Fitting a nanobody to a bacterial dehydratase

A protein surface that mixes greasy and polar side chains poses an awkward chemical problem. Hydrocarbon is easy to bury if the shapes match, but each polar group pulled out of water needs a new partner. Our target, a putative bacterial pterin-4-alpha-carbinolamine dehydratase, offers such a site, a mostly helical patch with alanines and leucines set among glutamates, a glutamine and a histidine.

The target sequence is: MNRLSPDEITLHMEQIHGWTRQGEALCKTYKLSGFPAAIAFVTQIGFLAEAAGHHPDIDIRYNKVTLTLTTHDAGGLTMKDFALAAAADEAMG

The starting binder, a 125-residue nanobody, is: QVQLQESGGGLVQPGGSLRLSCAASGFTISLYRMGWFRQAPGKEREFVAASIEALNRTNYADSVKGRFTISTDNAKNTVYLQMNSLNSGDTAVYYCAATLTLSLTLRRPEEFSYWGQGTQVTVSS

Modelled complex:
């Protein structure tokens, strides 16, 4: 999977909301209604990630879930990171 | 300059097969979401298939599921539609389409920004 150029990253950042860049990664924290909802969301992300063959780092703090996405083999961000970010947003909605 | 050129349409008997090709230029198809639509005379343009390579996802209209397969060849920058077990209901102009949108609802024509000129597929009984 090809590492995205700065212009491509800028374009796709405009299509996802609440995501920030932290180095060569995308990061977003979701606040759920409670711990069961947080676990359910993580389970949905797990199925989406496995189907895509691309997996985020997932951190769960009670009702807050933080997803971190990067493509390590590419040394940066790829379309897999942005596609999964958009899919995660849709799972919330 | 983004351009999509379909080919491979033609006349085929019921039960037959065709493979449509859509050659893309001016962009890299792996960075896009690619789809096929079709339009029969007097009807609205309808969704046929879409591919989201980054998520390993393909979507099909119910009417073609199991008979049609969308695929890509990134080296040739080309998207294909393999159409098997064709029937008279498949007669239409087939359009290749592309979009940069990250939407997962890739079934509506308005979600696509770039379109080819279409290729005619006719299934004669």
């Amino acid at each position: 999977m090809n590492r995205l150029s700065p212009d491509e990253i800028t374009l796709h950042m405009e299509q996802i909301h609440g995501w920030t860049r932290q180095g060569e990664a995308l990061c977003k924290t979701y606040k759920l209604s409670g711990f069961p909802a947080a676990i359910a969301f993580v389970t949905q992300i797990g199925f989406l990630a496995e189907a895509a063959g691309h997996h985020p780092d997932i951190d769960i703090r009670y009702n807050k879930v933080t997803l971190t996405l990067t493509t390590h083999d590419a040394g940066g961000l790829t379309m897999k990171d942005f596609a999964l970010a958009a899919a995660a947003d849709e799972a919330m909605g | 300059q983004v351009q999509l050129q379909e080919s491979g349409g033609g006349l085929v008997q019921p039960g037959g097969s065709l493979r449509l090709s859509c050659a893309a230029s001016g962009f890299t198809i792996s960075l896009y979401r690619m789809g096929w639509f079709r339009q029969a005379p007097g009807k609205e343009r309808e969704f046929v298939a879409a591919s989201i390579e980054a998520l390993n996802r393909t979507n099909y209209a119910d009417s073609v599921k199991g008979r049609f397969t969308i695929s890509t060849d990134n080296a040739k920058n080309t998207v294909y539609l393999q159409m098997n077990s064709l029937n008279s209901g498949d007669t239409a102009v087939y359009y290749c389409a592309a979009t940069l949108t990250l939407s997962l609802t890739l079934r509506r024509p308005e979600e696509f920004s770039y379109w080819g000129q279409g290729t005619q597929v006719t299934v004669s009984s």

Numbering runs straight along each chain, without an antibody scheme. All structures and binding effects here come from computation, not from laboratory tests. A script picks the swaps and makes each variant from the best design so far, which I call the template. Swaps are always in the binder.

Take L to I at position 102, a CDR3 leucine that rests against target Q15 and A86 and makes a backbone hydrogen bond to Q15. Before it goes on an order sheet, does it hurt? Yes, predicted binding suffers, and the model cannot place the variant reliably. Isoleucine branches closer to the backbone, which may spoil the fit.

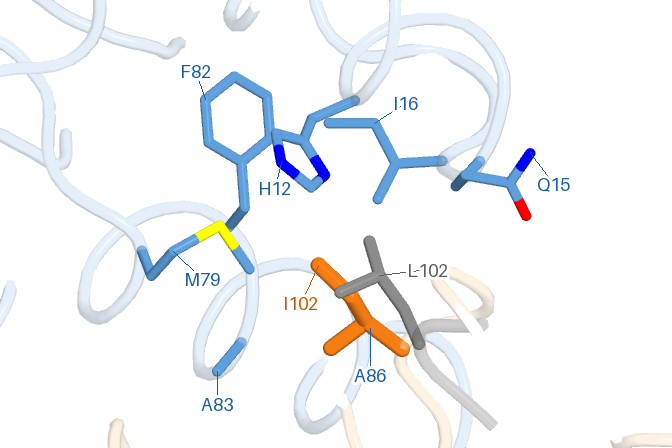
L to I at position 102 near target Q15, F82 and A86, with the old side chain gray, the new one orange and target residues blue. Throughout, dashed lines are the polar contacts of just the one model drawn; the discussion ignores those that don't recur across predictions.

In CDR2, binder L55 lies against target A83 and L84. Could L to Y at position 55 boost binding? No, it is expected to reduce it, and no trustworthy pose emerges. A ring with a polar tip is probably a poor match for this greasy stretch of helix.

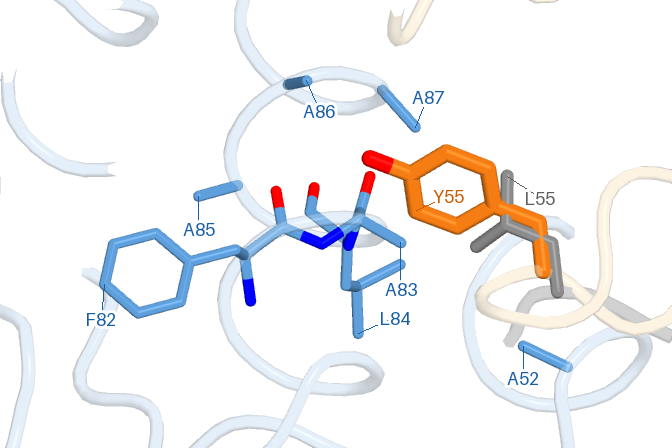
Y replacing L at position 55, laid onto the template's pose beside target A83, L84 and A87.

Next door, binder A54 touches target M79. Does A to V at position 54 strengthen, weaken or preserve binding? It weakens it, by this estimate, leaving the docking uncertain. There may be little room for more than a methyl group here.

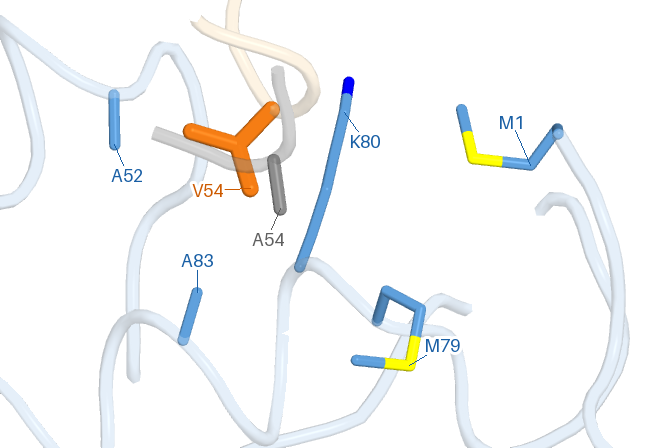
A to V at position 54, with target M79, K80 and A83.

Binder L100, in CDR3, hydrogen-bonds to target Q15 through its backbone. Is L to N at position 100 a gain, a loss or a wash? A predicted wash, so the template stays. The asparagine only grazes target L11, H12 and Q15, which suggests that neither side chain contributes much.

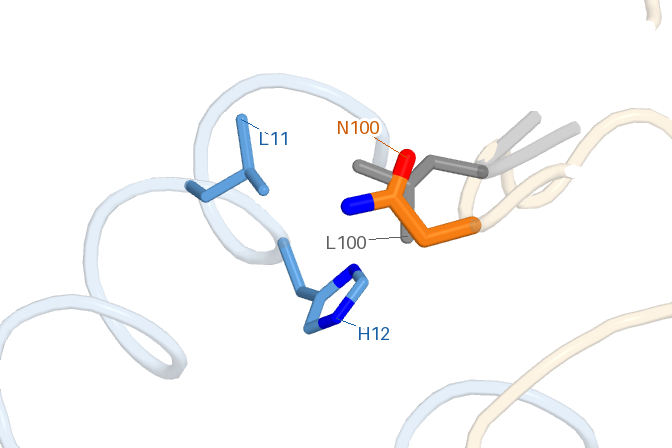
L to N at position 100, with target L11 and H12.

In CDR1, binder L31 just brushes target L4, E8 and M79. Is L to V at position 31 an improvement or a regression? Neither: it is modelled as on par and is not kept. Valine does settle against target M79, but apparently that alone adds little.

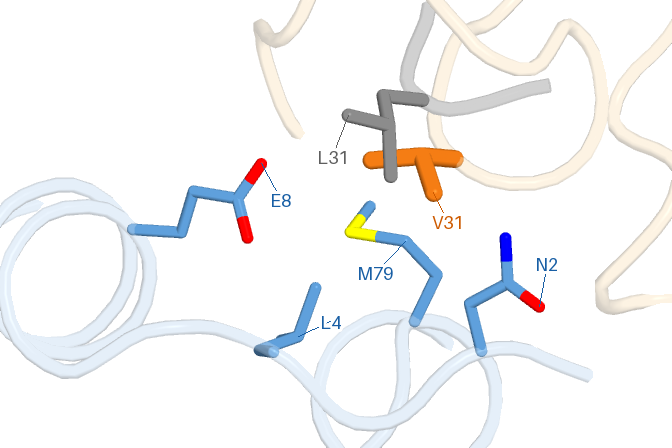
L to V at position 31 among target L4, E8 and M79.

Binder S30 has only a glancing contact with target M79. Does S to K at position 30 damage the interface? Yes, binding is predicted to suffer, and the pose becomes doubtful. So faint a contact does not explain the loss, though a long, charged side chain may be awkward here.

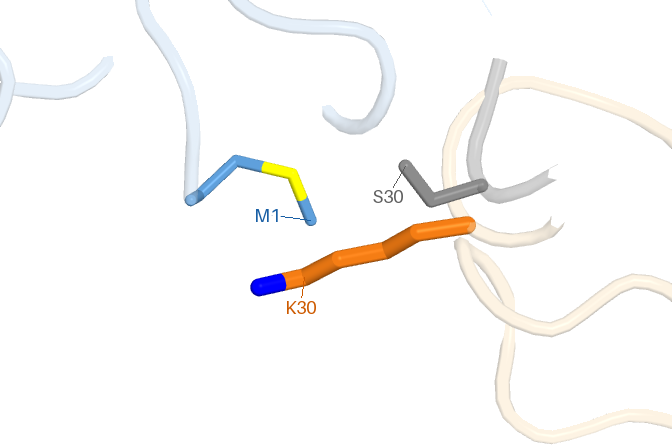
S to K at position 30, with target M1.

Back in CDR3, binder L104 leans on target A87 and E90. Would L to M at position 104 hurt binding? No, it helps in the prediction, and this variant becomes the template. Methionine keeps both contacts and adds a backbone hydrogen bond to target E90, while binder L102 gains contact with target H12. A flexible, unbranched side chain may let the loop sit more comfortably on the helix.

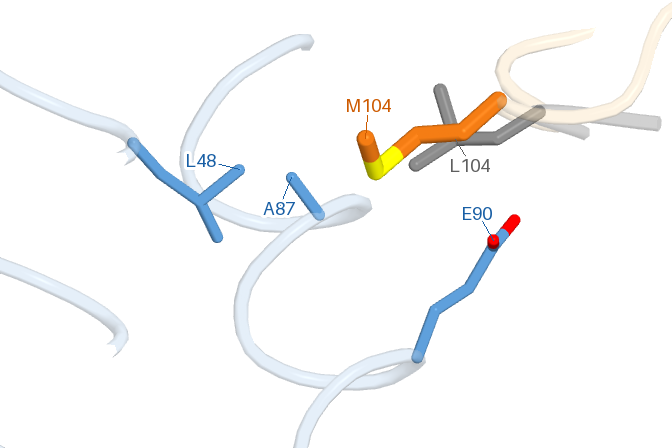
L to M at position 104, with target L48, A87 and E90.

Binder S103 sits at the fringe of target E90. Could S to G at position 103 tighten binding? No, computed binding falls sharply, with no dependable pose. Glycine removes a hydroxyl that could partner the glutamate and also frees the backbone, and either might matter.

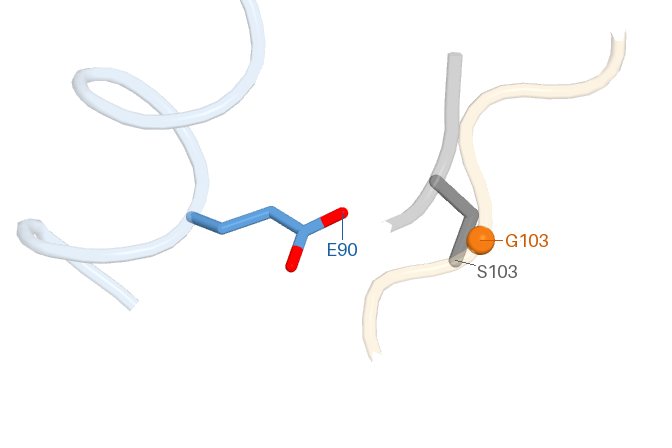
G replacing S at position 103, laid onto the template's pose near target E90.

Binder N56, in CDR2, now hydrogen-bonds to the backbone of target A51, while S103 still skims target E90. What is the best estimate for N to I at position 56 together with S to H at position 103? Much weaker binding is predicted, and the model cannot settle on a complex. Isoleucine has no amide for that hydrogen bond and histidine is far bulkier than serine, but the blame cannot be divided.

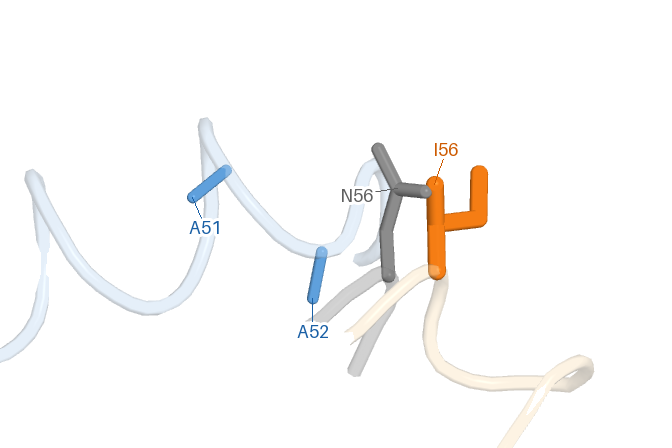
I replacing N at position 56, laid onto the template's pose by target A51 and A52.

In this template, binder A54 nestles against target M79 and K80. A quick check on A to P at position 54: gain, loss or wash? A large predicted loss, with the binder's placement unresolved. Proline restricts the backbone and, like valine, adds bulk close to it, so this spot seems to suit a small, undemanding residue.

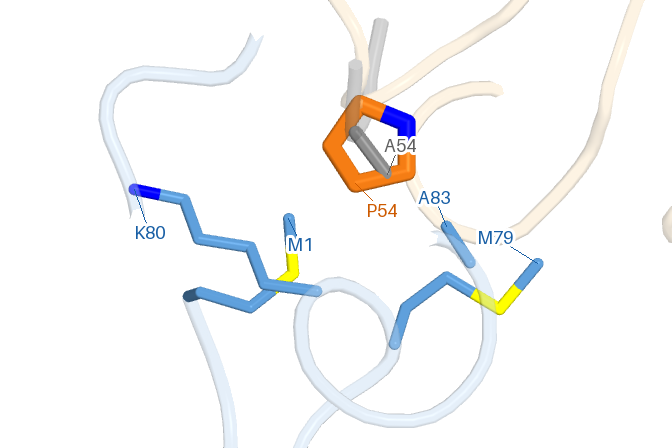
A to P at position 54, with target M79, K80 and A83.

In CDR1, binder L31 lightly touches target E8 and M79, and binder R33 grazes target A83. Are L to Q at position 31 and R to P at position 33 together an improvement or a regression? A large predicted improvement, and both enter the template. Q31 lies against target M1 and M79, while P33 has no lasting contact with the target. Binder Y32 picks up target H12 and M79, and binder L55 reaches target A87. In exchange, binder A54 lets go of target K80, and binder L100 and L102 of target H12. Proline may shape the loop while glutamine suits the partly polar edge of the site, but neither swap is tried alone.

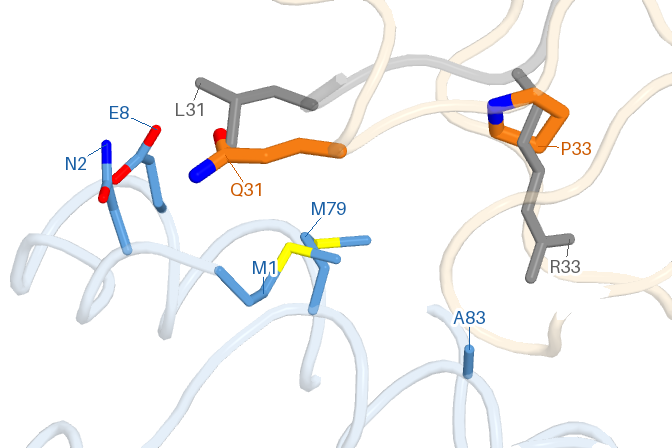
L to Q at position 31 and R to P at position 33, with target M1, M79 and A83.

Binder L55 now covers target A83, L84 and A87. Does L to R at position 55 harm the interface? Yes, badly, according to the model, which finds no convincing pose. Arginine would put a charge on a hydrocarbon patch, and like tyrosine it is larger and more polar than leucine.

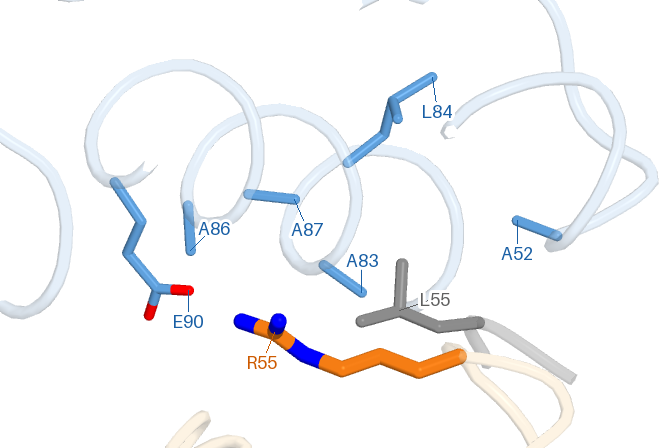
L to R at position 55, with target A83, L84 and A87.

Binder Q31 contacts target M1 and M79, while binder M104 spans target L48, A87 and E90 and has a backbone hydrogen bond to E90. Do Q to V at position 31 and M to A at position 104 hurt together? Yes, predicted binding drops. V31 keeps only target M79, and A104 keeps only the hydrogen bond, although binder L102 regains target H12. Lost packing at either position could be responsible.

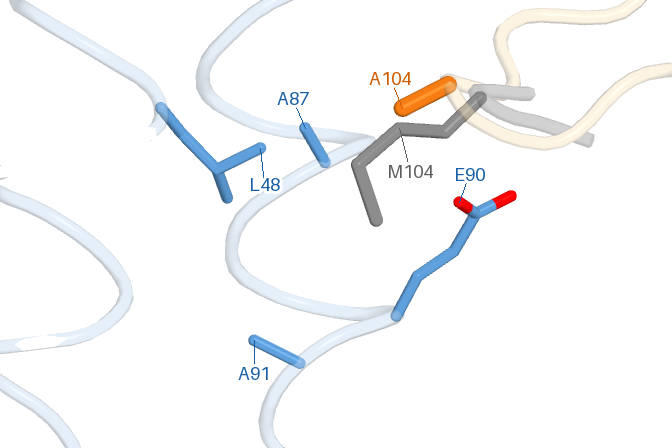
M to A at position 104, with target L48, A87 and E90.

With binder L55 on target A83, L84 and A87, and binder R57 just reaching target L48, could L to V at position 55 plus R to K at position 57 boost binding? No, a steep fall is predicted, and the pose is unreliable. Valine may be too short to cover the patch, though the lysine could also play a part.

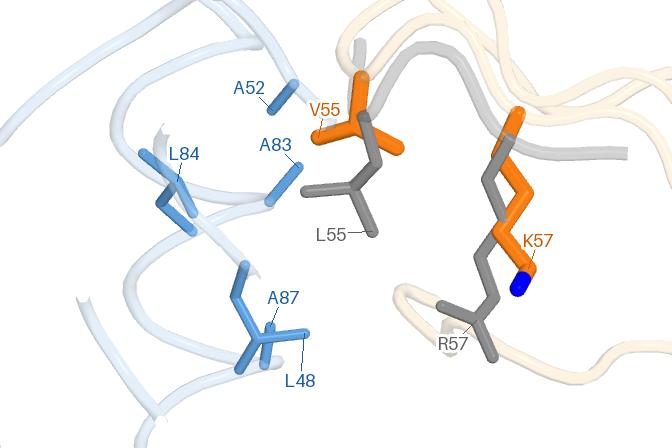
L to V at position 55 and R to K at position 57, with target L48, A83, L84 and A87.

Does M to G at position 104, where the methionine meets target L48, A87 and E90, strengthen, weaken or preserve binding? It weakens it, by the model's estimate. The backbone hydrogen bond to target E90 survives, but the packing goes. Binder Q31 trades target M1 for a hydrogen bond to target E8, binder Y32 leaves target M79, and binder L55 leaves target A87. This lone swap suggests that the side chain at 104 helps seat the whole binder.

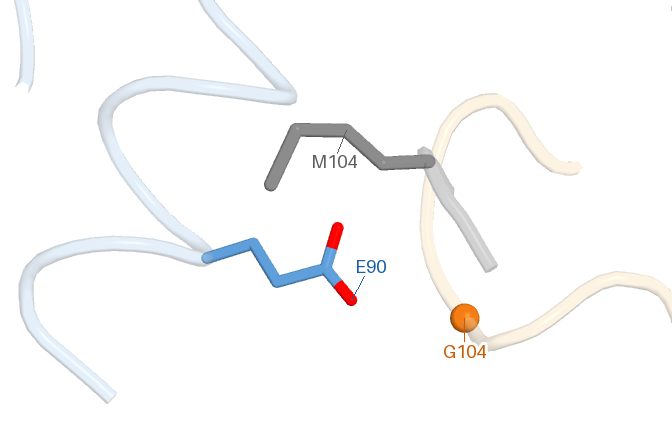
M to G at position 104 near target E90, with the template laid onto the variant's pose.

Binder L102 now fits among target Q15, M79, F82 and A86, with its backbone bonded to Q15, and binder T105 hydrogen-bonds to target E90. Are L to T at position 102 and T to I at position 105 a gain, a loss or a wash? A heavy computed loss, with no clear docking. Threonine is short and shares the early branch of the isoleucine tried at 102, while isoleucine at 105 has no hydroxyl to offer. Either swap could be the cause.

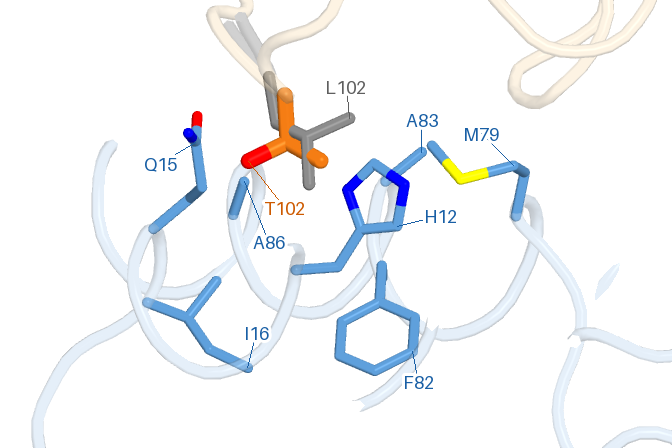
L to T at position 102, with target Q15, M79, F82 and A86.

Binder T101 makes only slight contact with target Q15. Is T to R at position 101 an improvement or a regression? A predicted improvement, so it joins the template. Arginine is just as loosely associated with target Q15, while binder Q31 gains a hydrogen bond to the backbone of target N2 and binder Y32 loses target H12. The arginine's own contacts do not explain the gain.

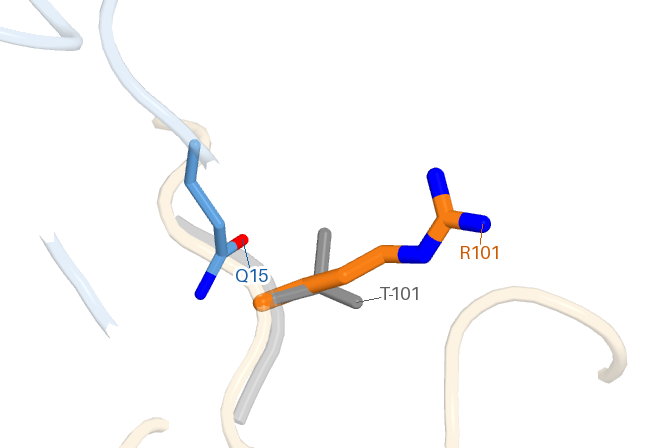
T to R at position 101, with target Q15.

That variant is the best overall, with far better predicted binding than the start and a confidently modelled interface. It carries L to Q at position 31, R to P at position 33, T to R at position 101 and L to M at position 104.

Its sequence is: QVQLQESGGGLVQPGGSLRLSCAASGFTISQYPMGWFRQAPGKEREFVAASIEALNRTNYADSVKGRFTISTDNAKNTVYLQMNSLNSGDTAVYYCAATLRLSMTLRRPEEFSYWGQGTQVTVSS

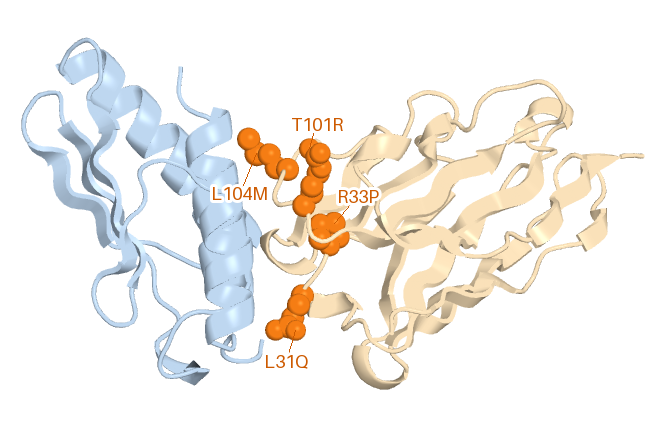
The final complex, with the target pale blue, the binder pale orange and side chains that differ from the start as orange spheres.

So what does this target want? The predictions favor closely fitted hydrophobic side chains: leucine at binder position 55 over target A83, L84 and A87, leucine at 102 against target Q15, F82 and A86, and methionine at 104 across target L48, A87 and E90. Target M79 gathers the binder's small A54, along with Y32 and Q31, the last favored as a pair with P33.

Around that core, the modelled interface uses hydrogen bonds from binder Q31 and N56 to the backbone of target N2 and A51, from the binder backbone at 100 and 102 to target Q15, and from binder S103 and the backbone at 104 to target E90. Arginine is favored at 101 for unclear reasons, and position 100 tolerates asparagine. The predictions argue against lysine at 30, valine or proline at 54, large polar residues at 55, early branching at 102, and stripping away the side chain at 103 or 104.